Engineer: The surface this binder covers is a patch of helices and connecting loops on the molecular chaperone DnaJ from Verrucomicrobiota.

The target sequence, possibly a single domain, is: MSERISLFLDKLEGNPESLLNRFSLAQAYFEDGDYDEAIVHLTICTNKRSDWMVASLLLGKALIESGQKKEACIPLRQTIVLARDQGHEDPEQEAALLLAECT

The starting minibinder, 67 residues long, is: MVTLEEVERLMDRVIETGPFDPEAYSLLRGIRRLEAMDPDSEESARRRAELAEAVERHLRAQERARR

Co-folded model of the target and the binder:
Amino acid sequence: MSERISLFLDKLEGNPESLLNRFSLAQAYFEDGDYDEAIVHLTICTNKRSDWMVASLLLGKALIESGQKKEACIPLRQTIVLARDQGHEDPEQEAALLLAECT
Amino acid sequence: MVTLEEVERLMDRVIETGPFDPEAYSLLRGIRRLEAMDPDSEESARRRAELAEAVERHLRAQERARR
């Protein structure tokens, strides 16, 4: 797990504009329990691509895990909107359950 | 021989240029699966080649749809 963080940090240093590498780094932080770091990179991803449902969902999860439930409402609501527009029932239901915990 | 970095660079272009439709998410899942594999394995090499072709096809379809 920490090797994945180092790998993607190196990749991101070589190509700072890569949203794929930034998302992979954020996911590695999230899996390692480093939620504050994951939030930093997921915020960049979702700011650049607001239609990125998976990144928005993960951002909501990371905010909850870091104790920022109020802040999590925004990406979780966005996830629900995107999931409905794209017809993804599983992410929609997951985001709705998480949102209920935040409100 | 296609490398994971080359596949990732192609996927960055997909992310930059088009919507996150179901195929784009499927391609992303394929990349994550490759990240977990032994890069020296024959299966990894085969999957990298297959995924690169799929990503390139997706990019070309996006370009045609935008004309």
């Amino acid at each position: 797990m920490s090797e994945r963080i180092s790998l993607f940090l190196d990749k991101l240093e070589g190509n700072p504009e890569s949203l794929l590498n930034r998302f992979s780094l954020a996911q590695a932080y999230f899996e390692d329990g480093d939620y504050d770091e994951a939030i930093v990179h997921l915020t960049i991803c979702t700011n650049k691509r607001s239609d990125w449902m998976v990144a928005s969902l993960l951002l909501g999860k990371a905010l909850i895990e870091s104790g920022q439930k109020k802040e999590a409402c925004i990406p979780l609501r966005q996830t629900i909107v995107l999931a409905r527009d794209q017809g993804h029932e599983d992410p929609e239901q997951e985001a709705a359950l998480l949102l209920a915990e935040c409100t | 021989m296609v490398t994971l970095e080359e596949v990732e660079r192609l996927m960055d272009r997909v992310i930059e240029t088009g919507p996150f439709d179901p195929e784009a998410y499927s391609l992303l899942r394929g990349i994550r699966r490759l990240e977990a594999m032994d890069p020296d394995s024959e299966e990894s090499a085969r999957r990298r080649a297959e995924l690169a072709e799929a990503v390139e096809r997706h990019l070309r379809a996006q370009e045609r749809a935008r004309r």

How do the two meet?

Analyst: On the binder's first helix, E8 forms a salt bridge with target K11, while M11, D12 and I15 gather around target S18, L19 and L20. Binder loop residues G18 and F20 meet the target near R49. From the second helix, Y25, R32 and E35 reach target residues including M53, Q27 and R4. All structures and binding changes here are computed predictions, with no measurement to confirm them.

Engineer: That is our first working design, and each mutation is judged against the working design of the moment. Would D40G disrupt binding?

Analyst: No, predicted binding looks undisturbed. D40 sits in a binder loop with no lasting target contact, and glycine makes none either. The working design stays as it is.

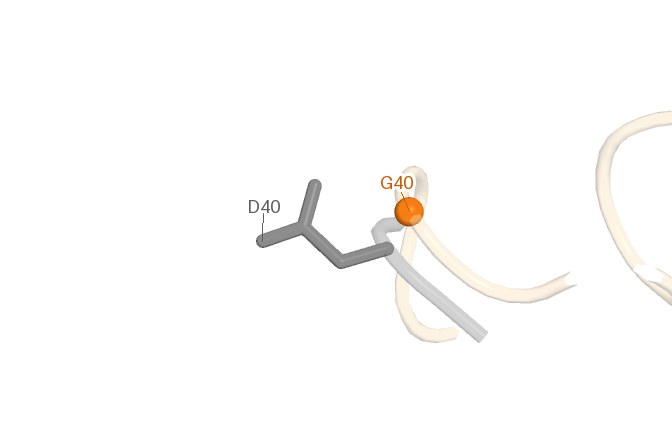
D40G is shown with no target residue near enough to draw; in the close-ups, old side chains are gray, new ones orange and target residues blue. The close-ups each come from a single predicted structure, whose polar contacts are dashed; some don't hold up in repeat predictions, and the text doesn't count them.

Engineer: Suppose I say D12Y would impair recognition of the target. True?

Analyst: True, predicted recognition is severely impaired. D12 rests against target S18, hydrogen bonds to it, and also bonds to the backbone of target L19 and L20. A small carboxylate suits backbone groups at the start of a helix, where a bulky ring probably cannot substitute. The variant has no reliable placement, and D12 stays.

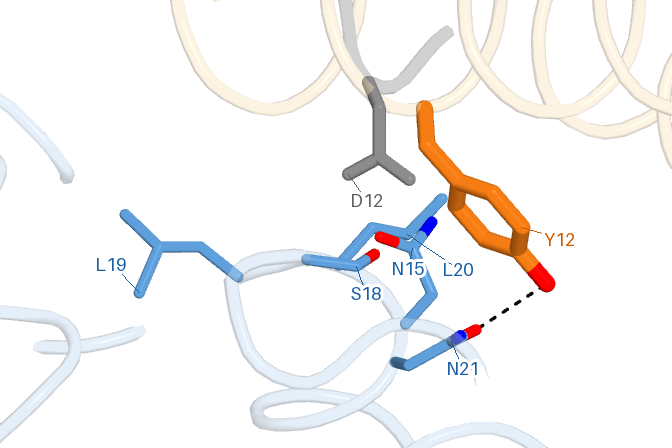
D12Y is shown with target N15, S18, L19, L20 and N21.

Engineer: Does the G18W variant hold on to the target more tightly?

Analyst: Seemingly not; its predicted grip loosens. In the binder's loop, G18 hydrogen bonds through its backbone to target R49. Glycine allows backbone shapes that other residues resist, so tryptophan may distort the loop, though the variant's binding geometry is uncertain. We keep glycine.

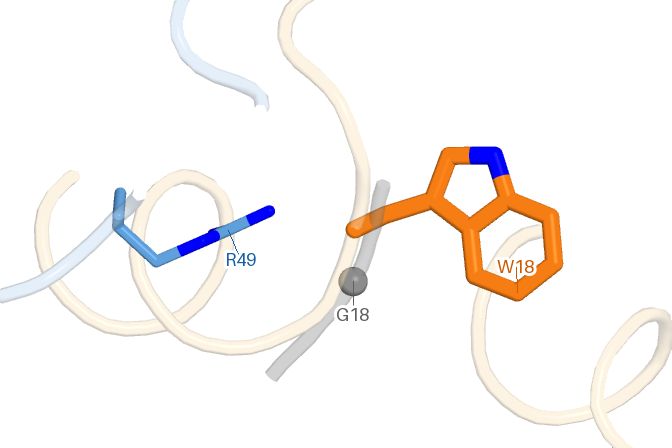
G18W is shown beside target R49.

Engineer: Does the binder bind better with F20Y?

Analyst: No, it is predicted to bind worse. F20, in the same loop, lies against target R49, D51 and W52. Tyrosine adds only a hydroxyl, which might lack room or a bonding partner there. Without a dependable model of the new complex, that remains a guess. F20 stays.

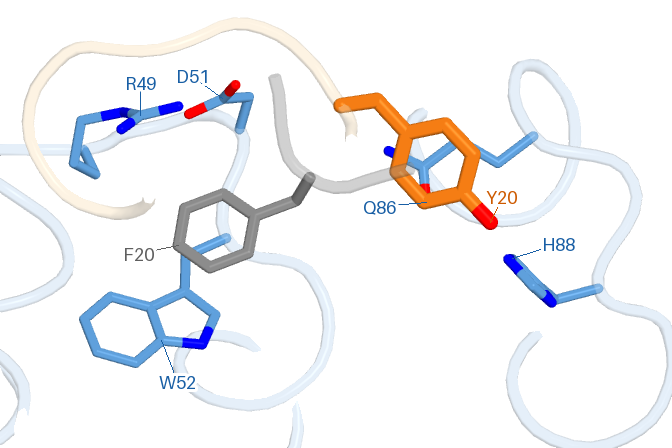
F20Y is laid onto the earlier design's pose, with target R49, D51, W52, Q86 and H88.

Engineer: Does R32S confer improved recognition?

Analyst: No, computed recognition is essentially unaffected. R32, on the binder's second helix, hydrogen bonds to target Q27, which serine only grazes. The salt bridge from binder E35 to target R4 also disappears. Those contacts may contribute little overall, or something may offset their loss. The mutation is not carried forward.

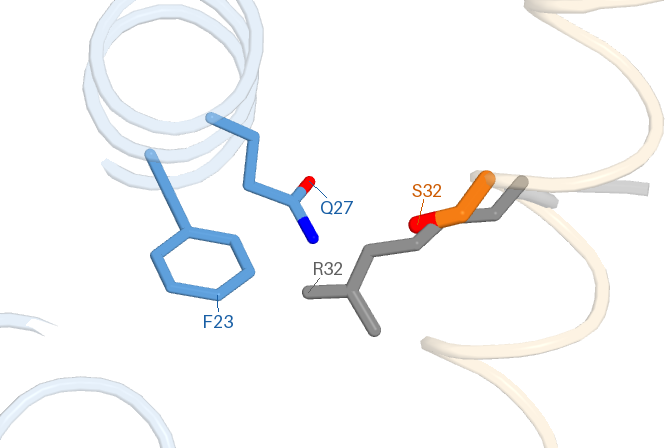
R32S is shown with target F23 and Q27.

Engineer: Does G18N improve binding?

Analyst: No, it makes predicted binding far worse. The variant cannot be placed with confidence, so the fate of the backbone bond to target R49 is unknown. Asparagine is much smaller than tryptophan, yet both hurt, suggesting that the loop depends on glycine's backbone freedom. G18 remains.

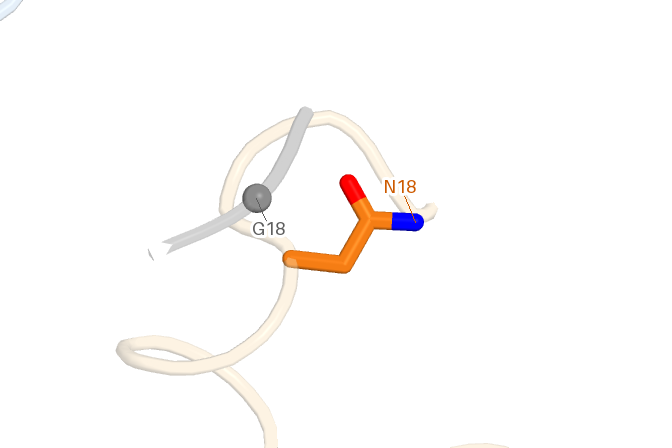
G18N is shown with no target residue close enough to draw.

Engineer: Would I15L disrupt binding?

Analyst: Yes, modelled binding is badly disrupted. I15, on the binder's first helix, nestles against target L19 and L20, and its backbone bonds to target R49. Leucine is similarly hydrophobic but branches farther from the backbone, so exact shape probably matters. No trustworthy arrangement emerges for the variant, and isoleucine stays.

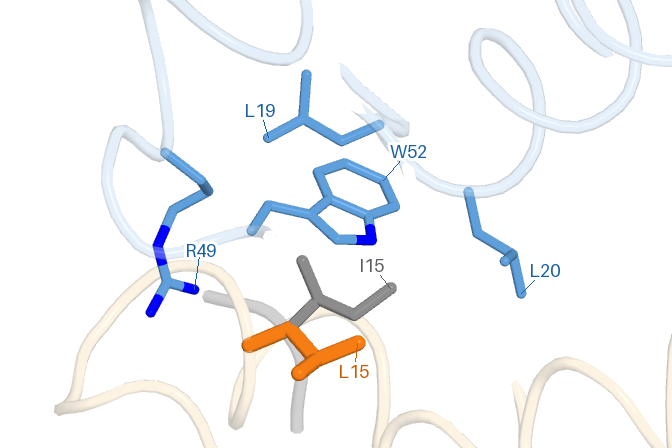
I15L is shown with target L19, L20, R49 and W52.

Engineer: E35Q would impair recognition. True or not?

Analyst: Not true; recognition is predicted to improve. On the binder's second helix, E35 touches target F8 and forms a salt bridge with target R4. Neutral glutamine gives up that bridge, keeps the F8 contact and hydrogen bonds to target S24.

Elsewhere, binder Y25 gains a bond to the backbone of target D51, binder L28 meets target W52, and binder I31 meets target L20. The whole helix seems to settle more closely. E35Q joins the working design.

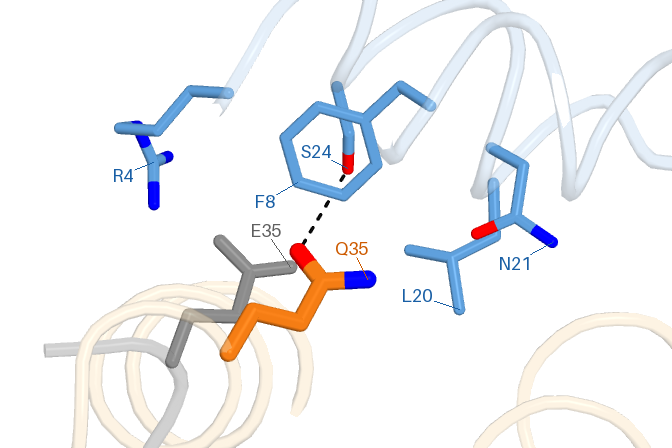
E35Q is shown with target R4, F8, L20, N21 and S24.

Engineer: With Q35 in place, does the R32L variant hold on more tightly?

Analyst: Seemingly yes, by prediction. In this working design, R32 touches target F23 and Q27 and bonds to the latter, but its positive charge lies near that of target R4. Leucine keeps only the F23 contact. It plausibly relieves repulsion while still covering the aromatic ring, which serine did not do in the earlier design. R32L is carried forward.

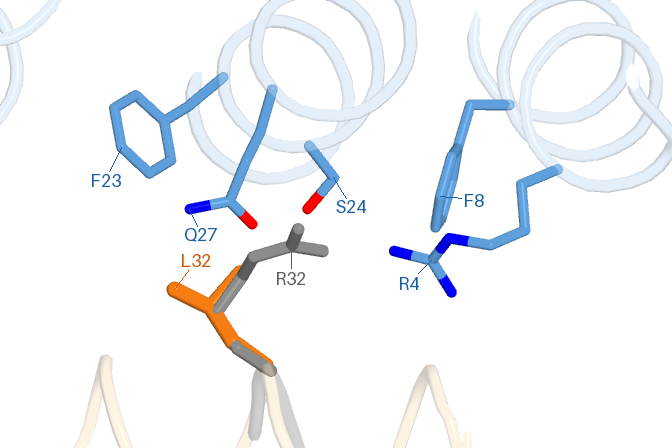
R32L is shown with target R4, F8, F23, S24 and Q27.

Engineer: Does the binder bind better with E8Y?

Analyst: No, the prediction is far worse. On the binder's first helix, E8 pairs with target K11 and leans on target L20. Tyrosine touches target L20 and F8 but cannot form the salt bridge, and binder Y25 loses a hydrogen bond to target Q86. Added aromatic contact apparently cannot repay those losses, so E8 stays.

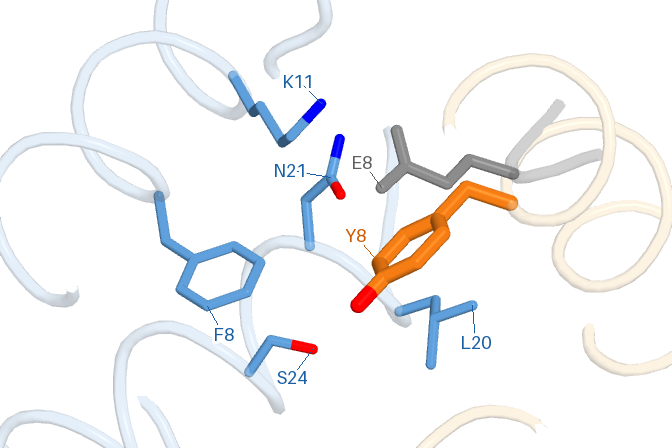
E8Y is shown with target F8, K11, L20, N21 and S24.

Engineer: Does L32Q give improved recognition?

Analyst: Yes, predicted recognition improves. Leucine only rests against target F23. Glutamine preserves that contact and adds hydrogen bonds to target S24 and Q27, while binder L28 also gains contact with F23. A long, neutral amide seems to suit this partly aromatic, partly polar patch. The working design now carries Q32 and Q35.

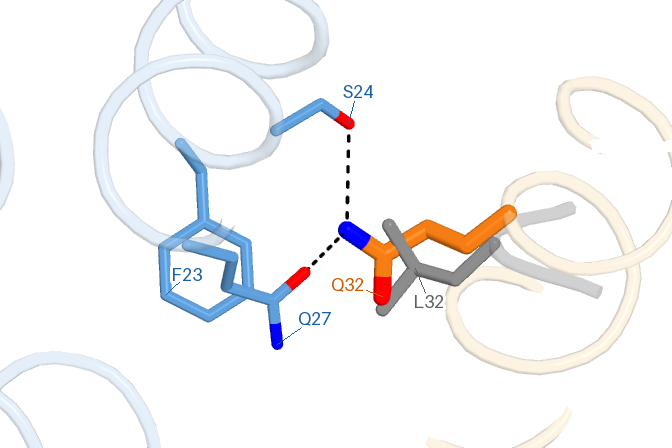
L32Q is shown with target F23, S24 and Q27.

Engineer: Does L28F improve binding?

Analyst: No, it makes computed binding much worse. L28, on the binder's second helix, fits against target F23 and W52. Phenylalanine also reaches target L20 and V54, and binder Y25 picks up target H88. However, Y25 loses its bond to the backbone of target M53, and binder Q32 loses both its packing with target F23 and its bond to target S24. The larger ring probably pushes its neighbours out of position. We keep L28.

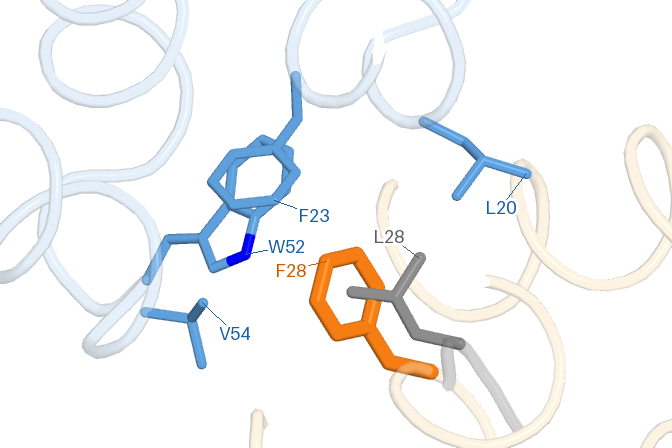
L28F is shown with target L20, F23, W52 and V54.

Engineer: Would D12Q disrupt binding?

Analyst: Yes, a large loss is predicted. Glutamine still touches and bonds to target S18, and adds a bond to target N15. But aspartate's bonds to the backbone of target L19 and L20 vanish, along with the packing of binder Y25 against target M53. Those backbone bonds look hard to replace, and D12 stays.

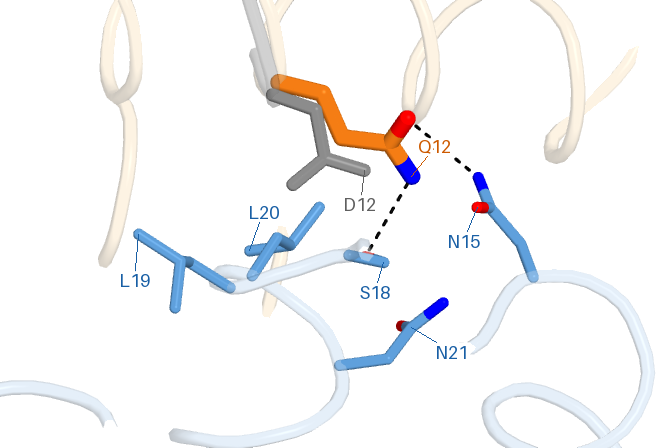
D12Q is shown with target N15, S18, L19, L20 and N21.

Engineer: Is it true that I31M would impair recognition?

Analyst: Not true; predicted recognition stays steady. At this position on the binder's second helix, either hydrophobic side chain covers target L20. Binder L28 loses contact with target F23, and binder Q32 loses its bond to target S24; the contacts don't explain why that costs so little. The working design retains I31.

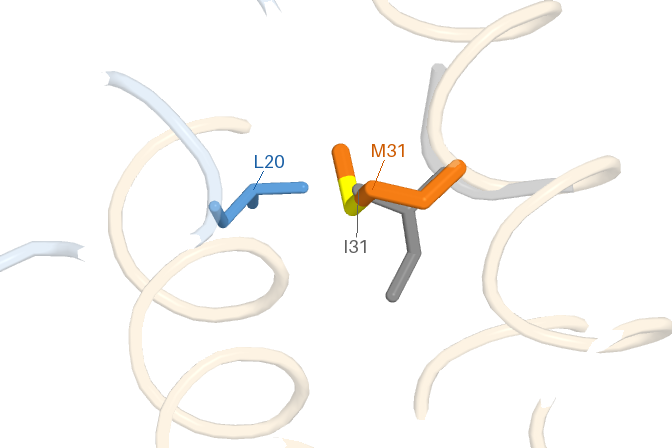
I31M is shown beside target L20.

Engineer: Does the P22K variant grip the target more tightly?

Analyst: Seemingly not; its modelled grip stays similar. P22, at the start of the binder's second helix, just brushes target H88. Lysine makes fuller contact with it, but a flexible side chain at the rim may add little. P22 remains.

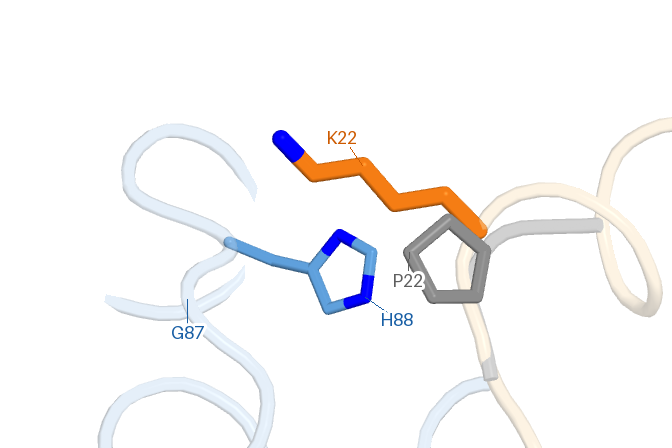
P22K is shown with target G87 and H88.

Engineer: Does the binder bind better with D12T?

Analyst: No, it is expected to bind far worse. Threonine is small and polar, but it lacks aspartate's carboxylate and probably cannot bond to target S18 and the backbone of L19 and L20 at once. The variant's position is too uncertain to check that. We keep aspartate.

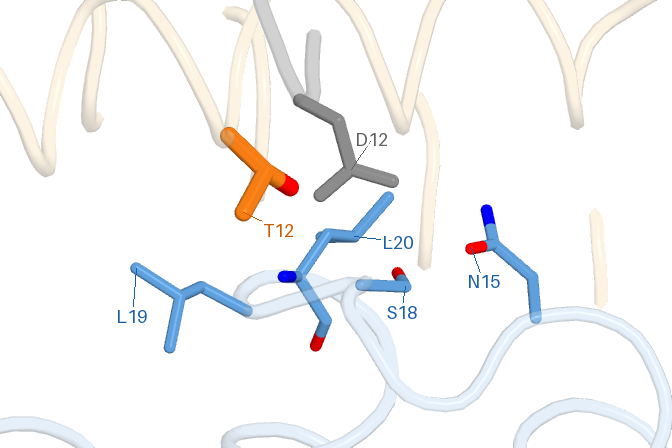
D12T is laid onto the earlier design's pose, with target N15, S18, L19 and L20.

Engineer: Does D12F confer improved recognition?

Analyst: No, predicted recognition worsens sharply, and no convincing bound arrangement emerges. Although target L19 and L20 are hydrophobic, binder D12 bonds to their backbone, which a phenyl ring cannot do. That reading fits the tyrosine, glutamine and threonine designs too. D12 stays.

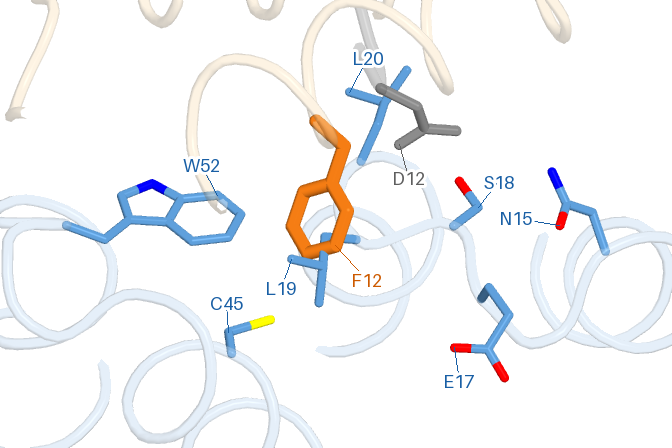
D12F is shown with target residues including S18, L19, L20 and W52.

Engineer: Does Q32S improve binding?

Analyst: No, it makes predicted binding worse. Glutamine lies against target F23 and bonds to target S24 and Q27, whereas serine scarcely reaches Q27. Binder Q35 also loses a bond to target N21. Serine seems too short for this site. It roughly matched arginine in the starting design, but here it replaces an apparently better-suited residue, so Q32 stays.

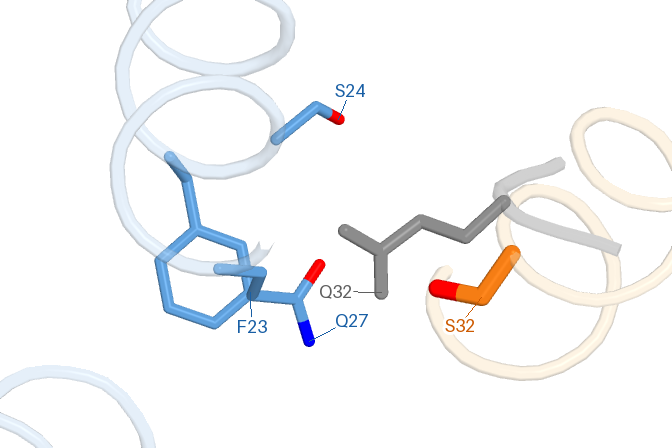
Q32S is shown with target F23, S24 and Q27.

Engineer: Which design comes out best overall?

Analyst: The one carrying R32Q and E35Q relative to the start. It is predicted to bind far better than the starting design, and its interface is modelled with confidence.

Its sequence is: MVTLEEVERLMDRVIETGPFDPEAYSLLRGIQRLQAMDPDSEESARRRAELAEAVERHLRAQERARR

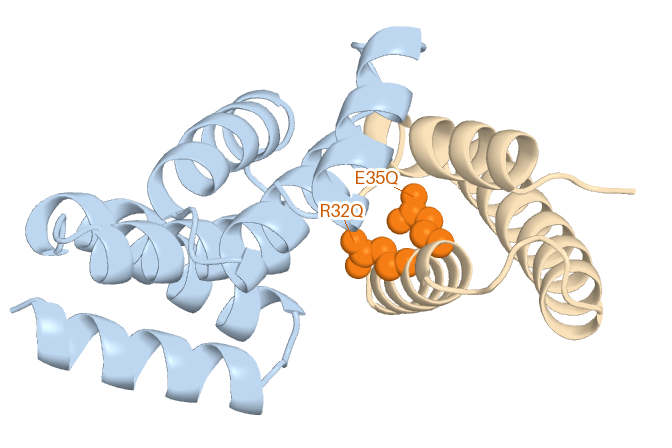
The final complex is shown with the target pale blue, the binder pale orange, and the R32Q and E35Q side chains as orange spheres.

Engineer: So what does this target want from a binder?

Analyst: On the binder's first helix, the predictions favor an acidic E8 opposite target K11, and aspartate at 12 to bond with target S18 and the backbone of L19 and L20. Hydrophobic M11 and I15 cover target L20, with isoleucine's shape strongly preferred over leucine's at 15. In the loop, they favor glycine at 18 and phenylalanine at 20, against the target stretch from R49 to W52.

On the second helix, Y25 bonds to the backbone of target D51 and M53, although, like M11, it is never varied here. The predictions favor a modest hydrophobic residue at 28 against target F23 and W52, and accept isoleucine or methionine at 31. At 32 and 35 they favor neutral glutamines, which together cover target F23 and F8 and bond to target N21, S24 and Q27.

They argue against replacing D12 or G18, trading the E8 salt bridge for a ring, adding a hydroxyl to F20, enlarging L28 to phenylalanine, or shortening Q32 to serine. Extra contact is favored mainly when the binder's existing bonds to the target backbone survive.